A minibinder against a Bacillota two-component system response regulator

The binder covered the exposed face of a target helix, where hydrophobic side chains lie beside lysines, and reached onto the following loop, a strand and a second helix. The target was a two-component system response regulator from Bacillota, possibly just one domain of it, and the binder was a helical protein of 63 residues. All structures and binding effects described here were computed, not measured.

Target sequence: MRTFKIAICEDDRDQNEHINYMIKKSCIFLSSEHQKFEISNTFYSYESIFQFINSSSKLPDIYFLDIQLSSKPDDKNGIELANLIRNKQKTAQIIFITTHDELALLTFEYQIEALDYIVKSNEEAKIQTKITQDLEKSAYKLEEFLEKKNNIFTYQIGNNFYRVNTDDIYYISTTPFPHRLKIIAKNEISEFTGDIKNIQDKIPGFIKVSQSYLVNMKNITSINLKKRLILFPTGEEIQFAFSAKRKIKEYLMAD

Starting binder: RRRRYLRDLLRMFRRFKQRYRDRRYRRDYRRRRDDEDLEEFLFKFIDELFREFGEDDVLRALR

Backbone model:
């Protein structure tokens, strides 16, 4: 279960309430047992969201911003706000929703990498659809960032530290030497100091299939549940313990 | 009683939403008009829930 937190910044109270309403509808429409969306913060000025971003330990995932945040021309605007957010949060999903279609080029000049630019119109249904689509896209991109960040395994050989993308690992096995593990990856075979018990919960998608093997279930070629055999692209087969059969079935059925 | 009524309506809403998802899941389905009509119905259903019970109560009941 993942909950995506949404912030809104719009200085006009009536427009803020209207944007809030449409986002709430999209949240209800999109929410499921696996992911939920909710508005966590509503802001009416650059200053209030600026202070929040600089003082809060937990920031929203998705931002809906109007570009004009004040009637005064010298005041900070939504593009400047987006730049602040981007500098603080590389993963933030930024959606502009505004009356000004001519300002879209400025977002490219500042390299904000906004997800979308929604021009307010008389047709509410089109705005509603864009908000819903942008929330779906936001969730996809945020999950992609999370997968990329968590896909590194670090191990030590002597005084040297090594990093490997977990997607490249087939399995980690014991060796005849105590506290010595062997890592089998697409272009690498290495040995390092460790215990399967200490690392088995650190890597998503890996299952301890026996006392000797911690397997990346994403990189198997096939599995024979009757013979209790796992085949890897290397041509190697590994027999899993009878006690691991249930956990392996649960993983396969979760797909 | 009012709370039970909301929960009954939310159960109905979830059934219609599941129907929408089932149609979107079927890769061989090509009639987009039926999908648009169901989507519009679901948003109107949400509008009526908000009108009858208030936005906060509906959101709280869906958590």
């Amino acid at each position: 279960m993942r909950t995506f937190k949404i912030a809104i910044c719009e200085d006009d109270r009536d427009q803020n309430e209207h944007i809030n309403y449409m986002i709430k509808k999209s949240c209800i429409f999109l929410s499921s047992e696996h992911q939920k969306f909710e508005i966590s913060n509503t802001f009416y000025s650059y200053e209030s969201i600026f202070q929040f971003i600089n003082s809060s330990s937990k920031l929203p995932d998705i931002y809906f911003l109007d570009i004009q945040l004040s009637s005064k021309p010298d005041d900070k605007n939504g593009i400047e706000l987006a730049n602040l957010i981007r500098n603080k949060q590389k993963t933030a999903q930024i959606i502009f929703i505004t009356t000004h279609d001519e300002l879209a080029l400025l977002t490219f000049e500042y390299q904000i990498e906004a997800l979308d630019y929604i021009v307010k119109s008389n047709e509410e249904a089109k705005i509603q659809t864009k908000i819903t689509q942008d929330l779906e896209k936001s969730a996809y991109k945020l999950e992609e960032f999370l997968e990329k960040k968590n896909n590194i395994f670090t191990y030590q050989i002597g005084n040297n530290f090594y990093r490997v993308n977990t997607d490249d690992i087939y399995y980690i096995s014991t060796t005849p030497f105590p506290h010595r593990l062997k890592i089998i990856a697409k272009n690498e075979i290495s040995e390092f100091t460790g215990d399967i018990k200490n690392i088995q919960d650190k890597i998503p998608g890996f299952i301890k299939v026996s006392q000797s093997y911690l397997v990346n279930m994403k990189n198997i070629t096939s599995i024979n549940l009757k013979k209790r055999l796992i085949l890897f692209p290397t041509g190697e087969e590994i027999q899993f313990a009878f006690s691991a059969k249930r956990k392996i079935k649960e993983y396969l059925m979760a797909d | 009683r009012r709370r039970r009524y909301l929960r009954d309506l939310l159960r109905m809403f979830r059934r219609f939403k599941q129907r929408y998802r089932d149609r979107r899941y079927r890769r061989d389905y090509r009639r987009r008009r039926d999908d648009e009509d169901l989507e519009e119905f679901l948003f109107k259903f949400i509008d009526e829930l908000f009108r009858e019970f208030g936005e906060d109560d509906v959101l709280r009941a869906l958590r």

At the start, the binder's first helix met the target's Ile28, Phe29 and Ser31. Its second lay across Tyr21, Lys25 and Phe29, and its third reached Lys24 and Ile28. Each design was compared with the baseline, the best sequence up to that point. All substitutions are in the binder.

The first design, Tyr20Val + Arg21Lys + Phe43Leu + Asp47Asn, sent computed binding far down. It could not be placed reliably on the target, so its new contacts are unknown. Tyr20 and Phe43 had both touched the target's Phe29, and Asp47 had formed a salt bridge with the target's Lys25. Shrinking the rings and neutralizing the acid may each have contributed.

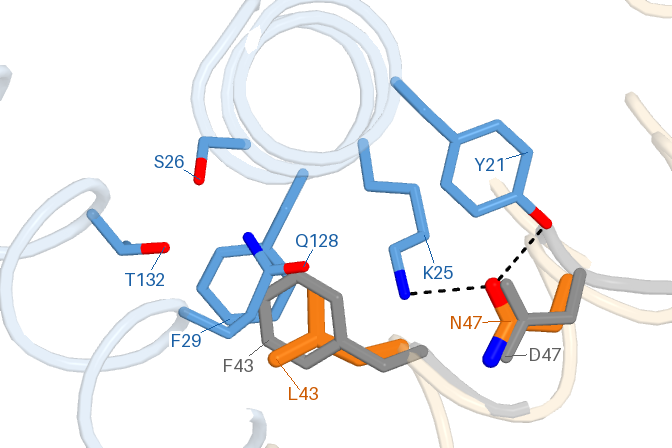
Phe43Leu and Asp47Asn near the target's Tyr21, Lys25 and Phe29, with old side chains gray, new ones orange and target residues blue. Here and below, any dashes link polar atoms that lie close in one sampled model; the text follows the consensus of the predictions, so the two can differ.

With Glu39Asp + Phe50Tyr + Leu59Trp, predicted affinity was much lower, and again no dependable complex emerged. Phe50 had nestled among the target's Tyr21, Lys24, Lys25 and Ile28, with Leu59 sharing Lys24 and Ile28. An added hydroxyl and a bulky indole may have crowded this patch.

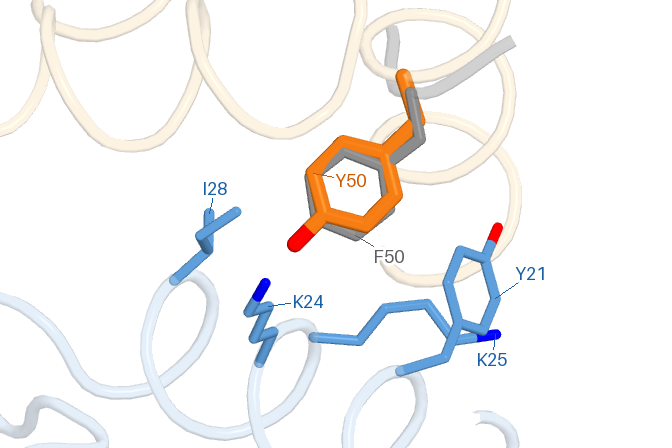
Phe50Tyr among the target's Tyr21, Lys24, Lys25 and Ile28.

Lys17Phe + Glu39Asn + Leu42Phe + Phe50Gln was predicted to impair binding severely. The binding mode was unresolved. Lys17 had hydrogen-bonded to the target backbone at Ile28 and Ser31, which a phenyl ring cannot do, and glutamine put a polar amide where Phe50 had offered a broad nonpolar face.

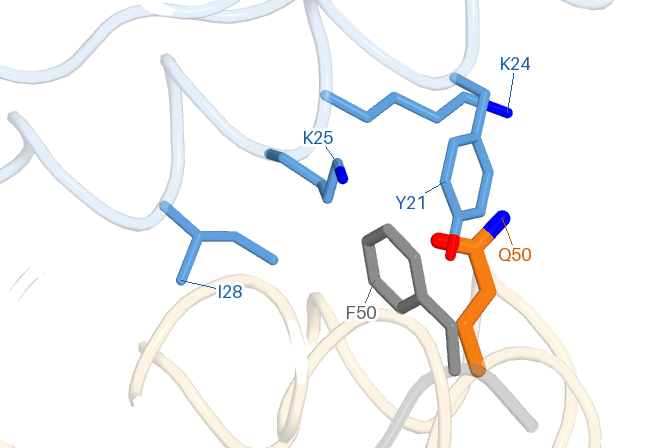
Phe50Gln, laid onto the earlier design's pose, beside the target's Tyr21, Lys24, Lys25 and Ile28.

Computed binding also dropped steeply with Phe13Gln + Lys17Arg + Phe43His, and the binder's position was uncertain. Phe13 had rested on the target's Ile28, and Phe43 on its Lys25, Phe29 and Gln128. Making both more polar plausibly cost hydrophobic contact.

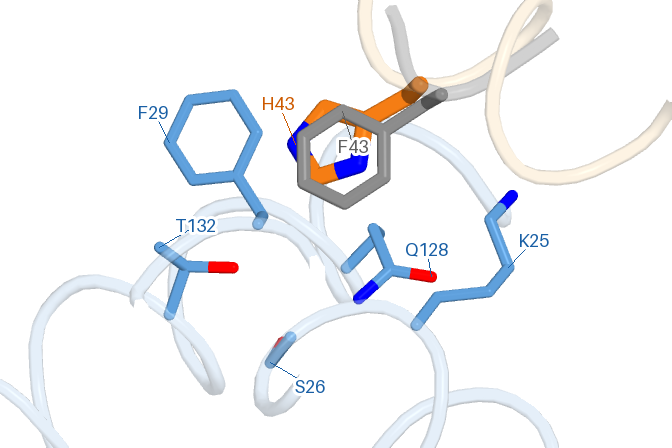
Phe43His near the target's Lys25, Phe29 and Gln128.

For Lys17Gln + Arg32Pro + Asp35Leu, predicted affinity was higher, and this design became the baseline. Gln17 gave up lysine's packing against the target's Phe29 but hydrogen-bonded to that residue's backbone, as well as to the backbone of Ile28 and Ser31. A neutral amide suits the exposed peptide groups at a helix end. The binder's Leu62 also gained a backbone hydrogen bond to the target's Lys36. Positions 32 and 35 made no lasting target contact before or after, but an effect through the binder's fold could not be excluded.

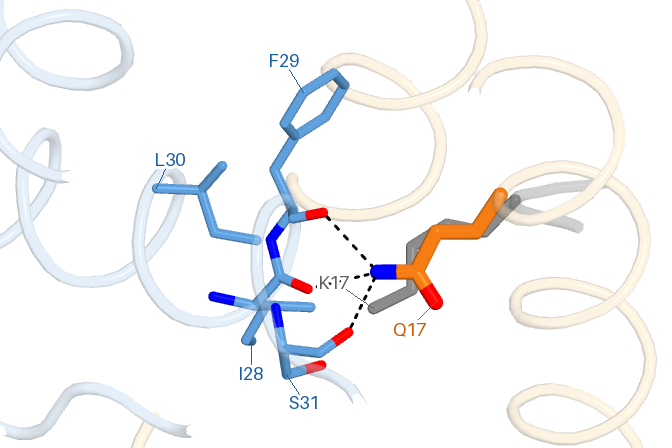
Lys17Gln beside the target's Ile28, Phe29, Leu30 and Ser31.

Phe13Tyr + Phe43Gly + Leu59Ala + Leu62Phe brought computed binding sharply down. Tyr13 and Phe62 kept their predecessors' contacts, but Gly43 only grazed the target's Lys25, and Ala59 its Ile28. The lost packing was the likeliest cause. Elsewhere, the binder's Asp56 gained a salt bridge to the target's Lys24, while its Arg14 came close to the like-charged target Lys36.

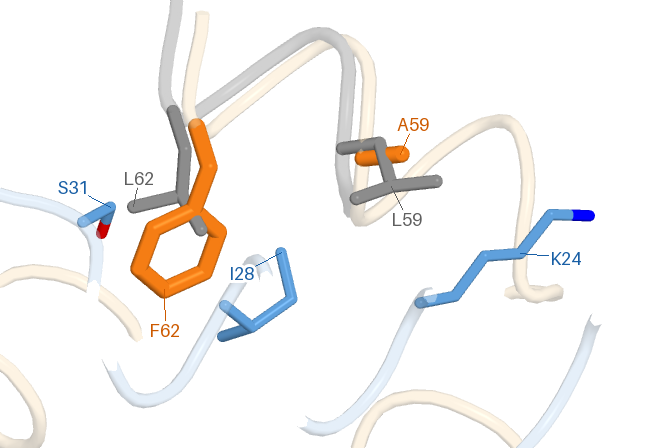
Leu62Phe and Leu59Ala near the target's Lys24, Ile28 and Ser31.

Predicted affinity was far lower for Arg21Trp + Phe43Gln + Phe50Asp + Asp56Glu, which yielded no trustworthy placement. The binder's Arg21 had hydrogen-bonded to the backbone of the target's Ser31, and Asp56 had been peripheral. Replacing both central phenylalanines with polar residues probably mattered more, and left tryptophan's own effect unknown.

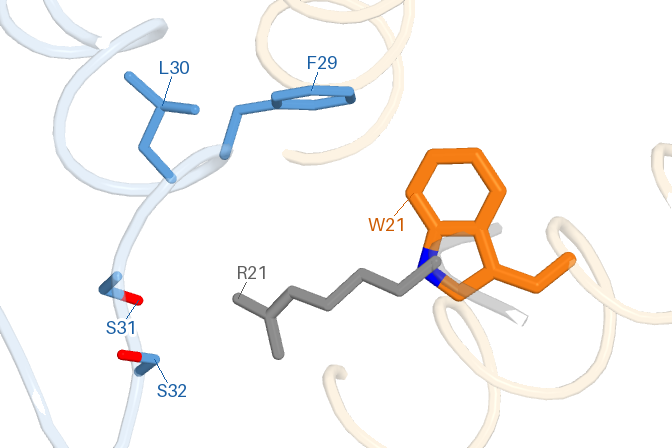
Arg21Trp, laid onto the earlier design's pose, near the target's Phe29, Leu30 and Ser31.

Tyr20Trp + Phe50Tyr + Arg63Phe was predicted to impair binding greatly. Trp20 added contact with the target's Leu30, and Gln17 gained a hydrogen bond to its Ser31. However, Phe63 traded the salt bridge with the target's Glu38 for packing against Ser31 and Lys36. Tyr50, Glu55 and Leu59 no longer packed against the target's Lys24, and Leu62 lost its backbone hydrogen bond, suggesting that the binder's C-terminal end had loosened.

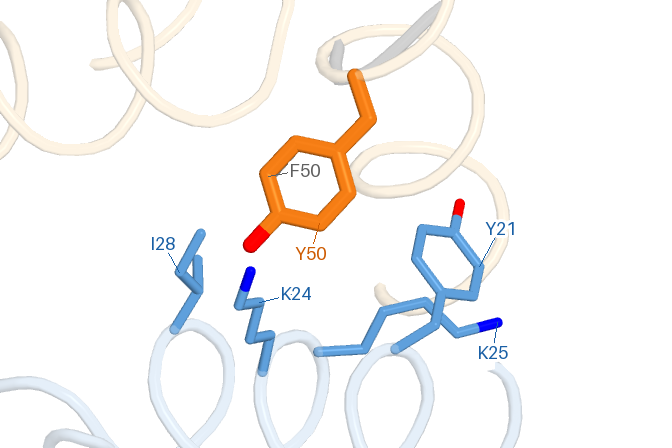
Phe50Tyr, with the old binder laid onto the new pose, among the target's Tyr21, Lys24, Lys25 and Ile28.

Leu42His + Phe50Val lowered computed binding by a wide margin and left the complex ill-defined. Histidine brought polarity where Leu42 had touched the target's Phe29. Valine is hydrophobic, but was probably too short to span the patch that Phe50 had covered.

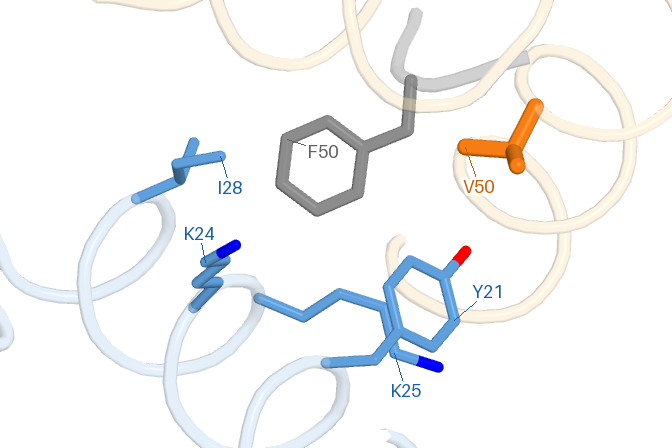
Phe50Val beside the target's Tyr21, Lys24, Lys25 and Ile28.

With Arg14Leu + Tyr20Ile + Arg21Gln + Glu55Tyr, predicted affinity was much lower. Ile20 lost hold of the target's Phe29, Gln21 lacked arginine's bond to the Ser31 backbone, and Tyr55 gave up the Lys24 salt bridge and Tyr21 contact. Gln17 also lost its bond to the target's Ile28, and Leu59 its packing. New contacts from Leu14 to the target's Ser31 and from Phe13 to its Phe29 apparently could not compensate.

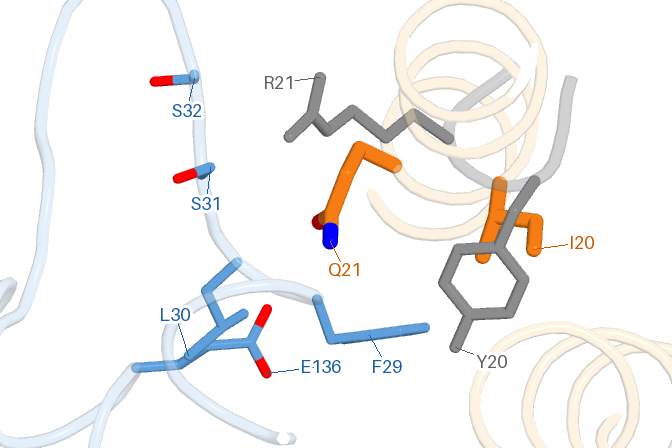
Arg21Gln and Tyr20Ile near the target's Phe29, Ser31 and Glu136.

Computed binding went far down with Phe43Trp + Asp47Gln, for which no reliable arrangement was found. Both original residues had contacted the target's Lys25, and Asp47 had also hydrogen-bonded to its Tyr21. The indole may have been too large, the lost charge may have been costly, or both.

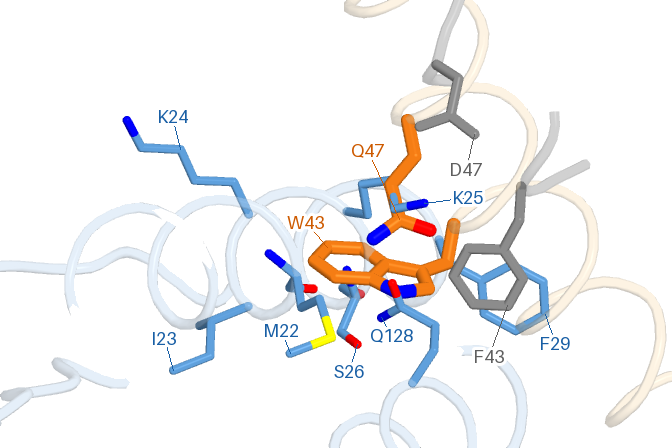
Phe43Trp and Asp47Gln, laid onto the earlier design's pose, near the target's Lys25, Phe29 and Gln128.

Phe43His + Ile46Leu + Glu55Lys was predicted to impair binding heavily, and its docking was uncertain. Lys55 replaced the acidic partner of the target's Lys24 with a like charge. The other substitutions changed the polarity and shape of the surface covering the target's Lys25, Ile28 and Phe29.

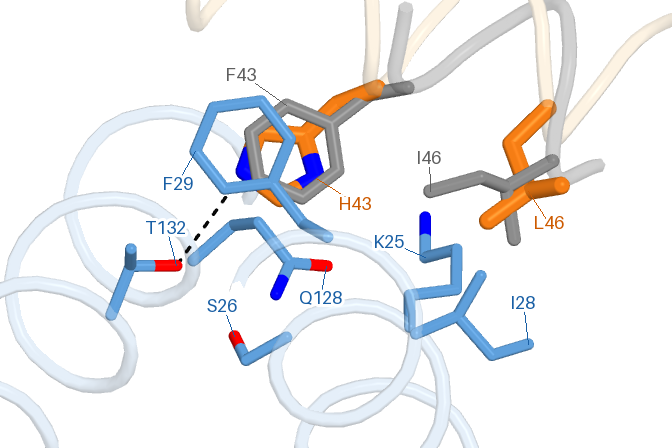
Phe43His and Ile46Leu beside the target's Lys25, Ile28 and Phe29.

Phe43Tyr + Leu62Phe was predicted to improve binding and became the baseline. Tyr43 preserved the ring's contacts with the target's Lys25, Phe29 and Gln128, while its hydroxyl added a hydrogen bond to Thr132. Phe62, like leucine, lay against the target's Ile28 and kept the backbone bond to Lys36. The new hydrogen bond was a plausible source of the gain, though neither substitution was tested alone.

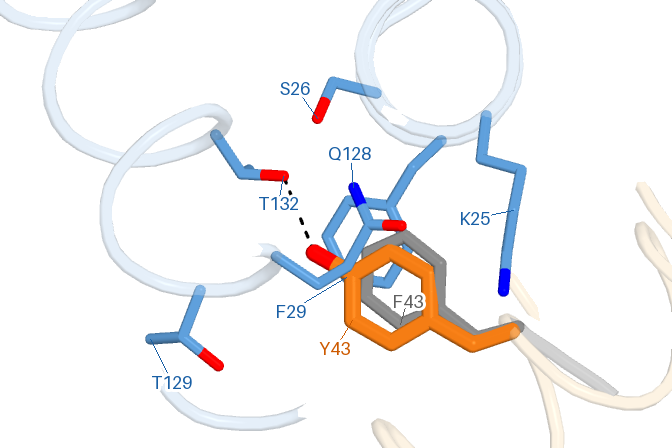
Phe43Tyr near the target's Lys25, Phe29, Gln128 and Thr132.

Computed binding went up with Phe16His + Arg21Phe + Arg27Gly + Glu39Ala, and all four were carried forward. The binder's Phe21 exchanged arginine's bond to the Ser31 backbone for packing against the target's Phe29 and Leu30. Ala39 still touched Phe29, but lost a hydrogen bond that Glu39 had made to the target's Thr129 in the baseline. Positions 16 and 27 had no persistent target contact in either form. Wider hydrophobic coverage may have outweighed the lost polar bonds.

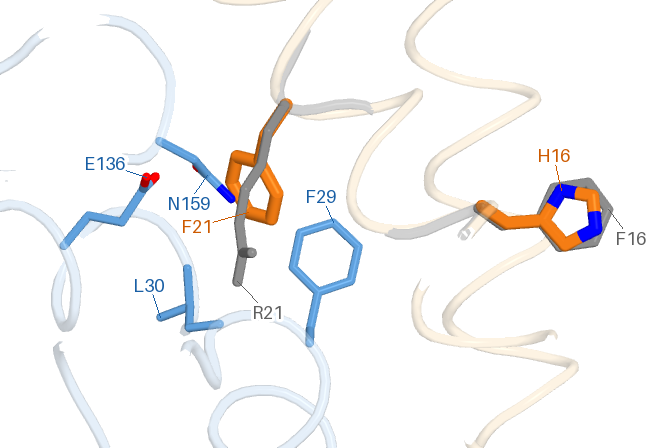
Arg21Phe and Phe16His, with the old binder laid onto the new pose, shown with the target's Phe29, Leu30 and Glu136.

For Ala39Gly + Ile46Met, predicted affinity was far lower, with no credible bound structure. Glycine removed a methyl group touching the target's Phe29 and may have destabilized the binder's helix. Flexible methionine may also have fitted the target's Lys25, Ile28 and Phe29 less snugly than branched isoleucine.

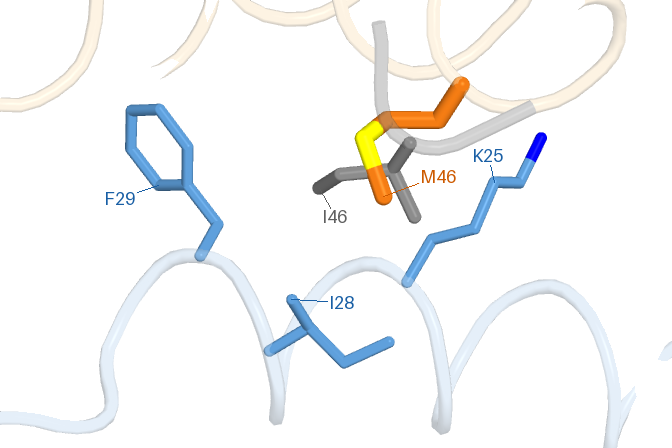
Ile46Met against the target's Lys25, Ile28 and Phe29.

The best design overall combined Phe16His + Lys17Gln + Arg21Phe + Arg27Gly + Arg32Pro + Asp35Leu + Glu39Ala + Phe43Tyr + Leu62Phe. Its predicted affinity was much higher than that of the starting binder, and its interface was modelled with confidence.

Final binder: RRRRYLRDLLRMFRRHQQRYFDRRYRGDYRRPRDLEDLAEFLYKFIDELFREFGEDDVLRAFR

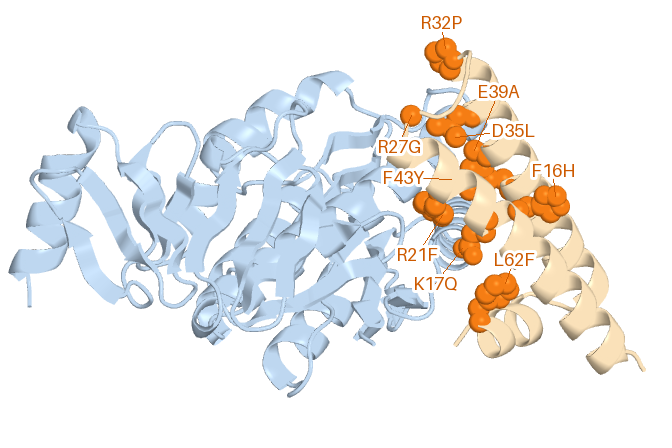
The final complex, with the target pale blue, the binder pale orange and side chains that differ from the start as orange spheres.

The predictions favored broad hydrophobic coverage of the target's Ile28 and Phe29. The binder's Phe13, Leu59 and Phe62 covered Ile28, its Tyr20, Phe21, Ala39 and Leu42 surrounded Phe29, and Ile46 bridged the two. They favored a six-membered aromatic ring at binder position 43, best as tyrosine reaching the target's Thr132, and phenylalanine at 50. Around this core, they favored glutamine at 17 for the target backbone, acids at 47 and 55 for the target's Lys25 and Lys24, and retained arginines at 24 and 63 for its Glu136 and Glu38.

Every design that replaced Phe50, shrank residue 43 or removed either of those acids had much lower predicted affinity, so these are the changes the predictions suggest avoiding. Because substitutions always came in groups, these preferences remain inferences about individual positions.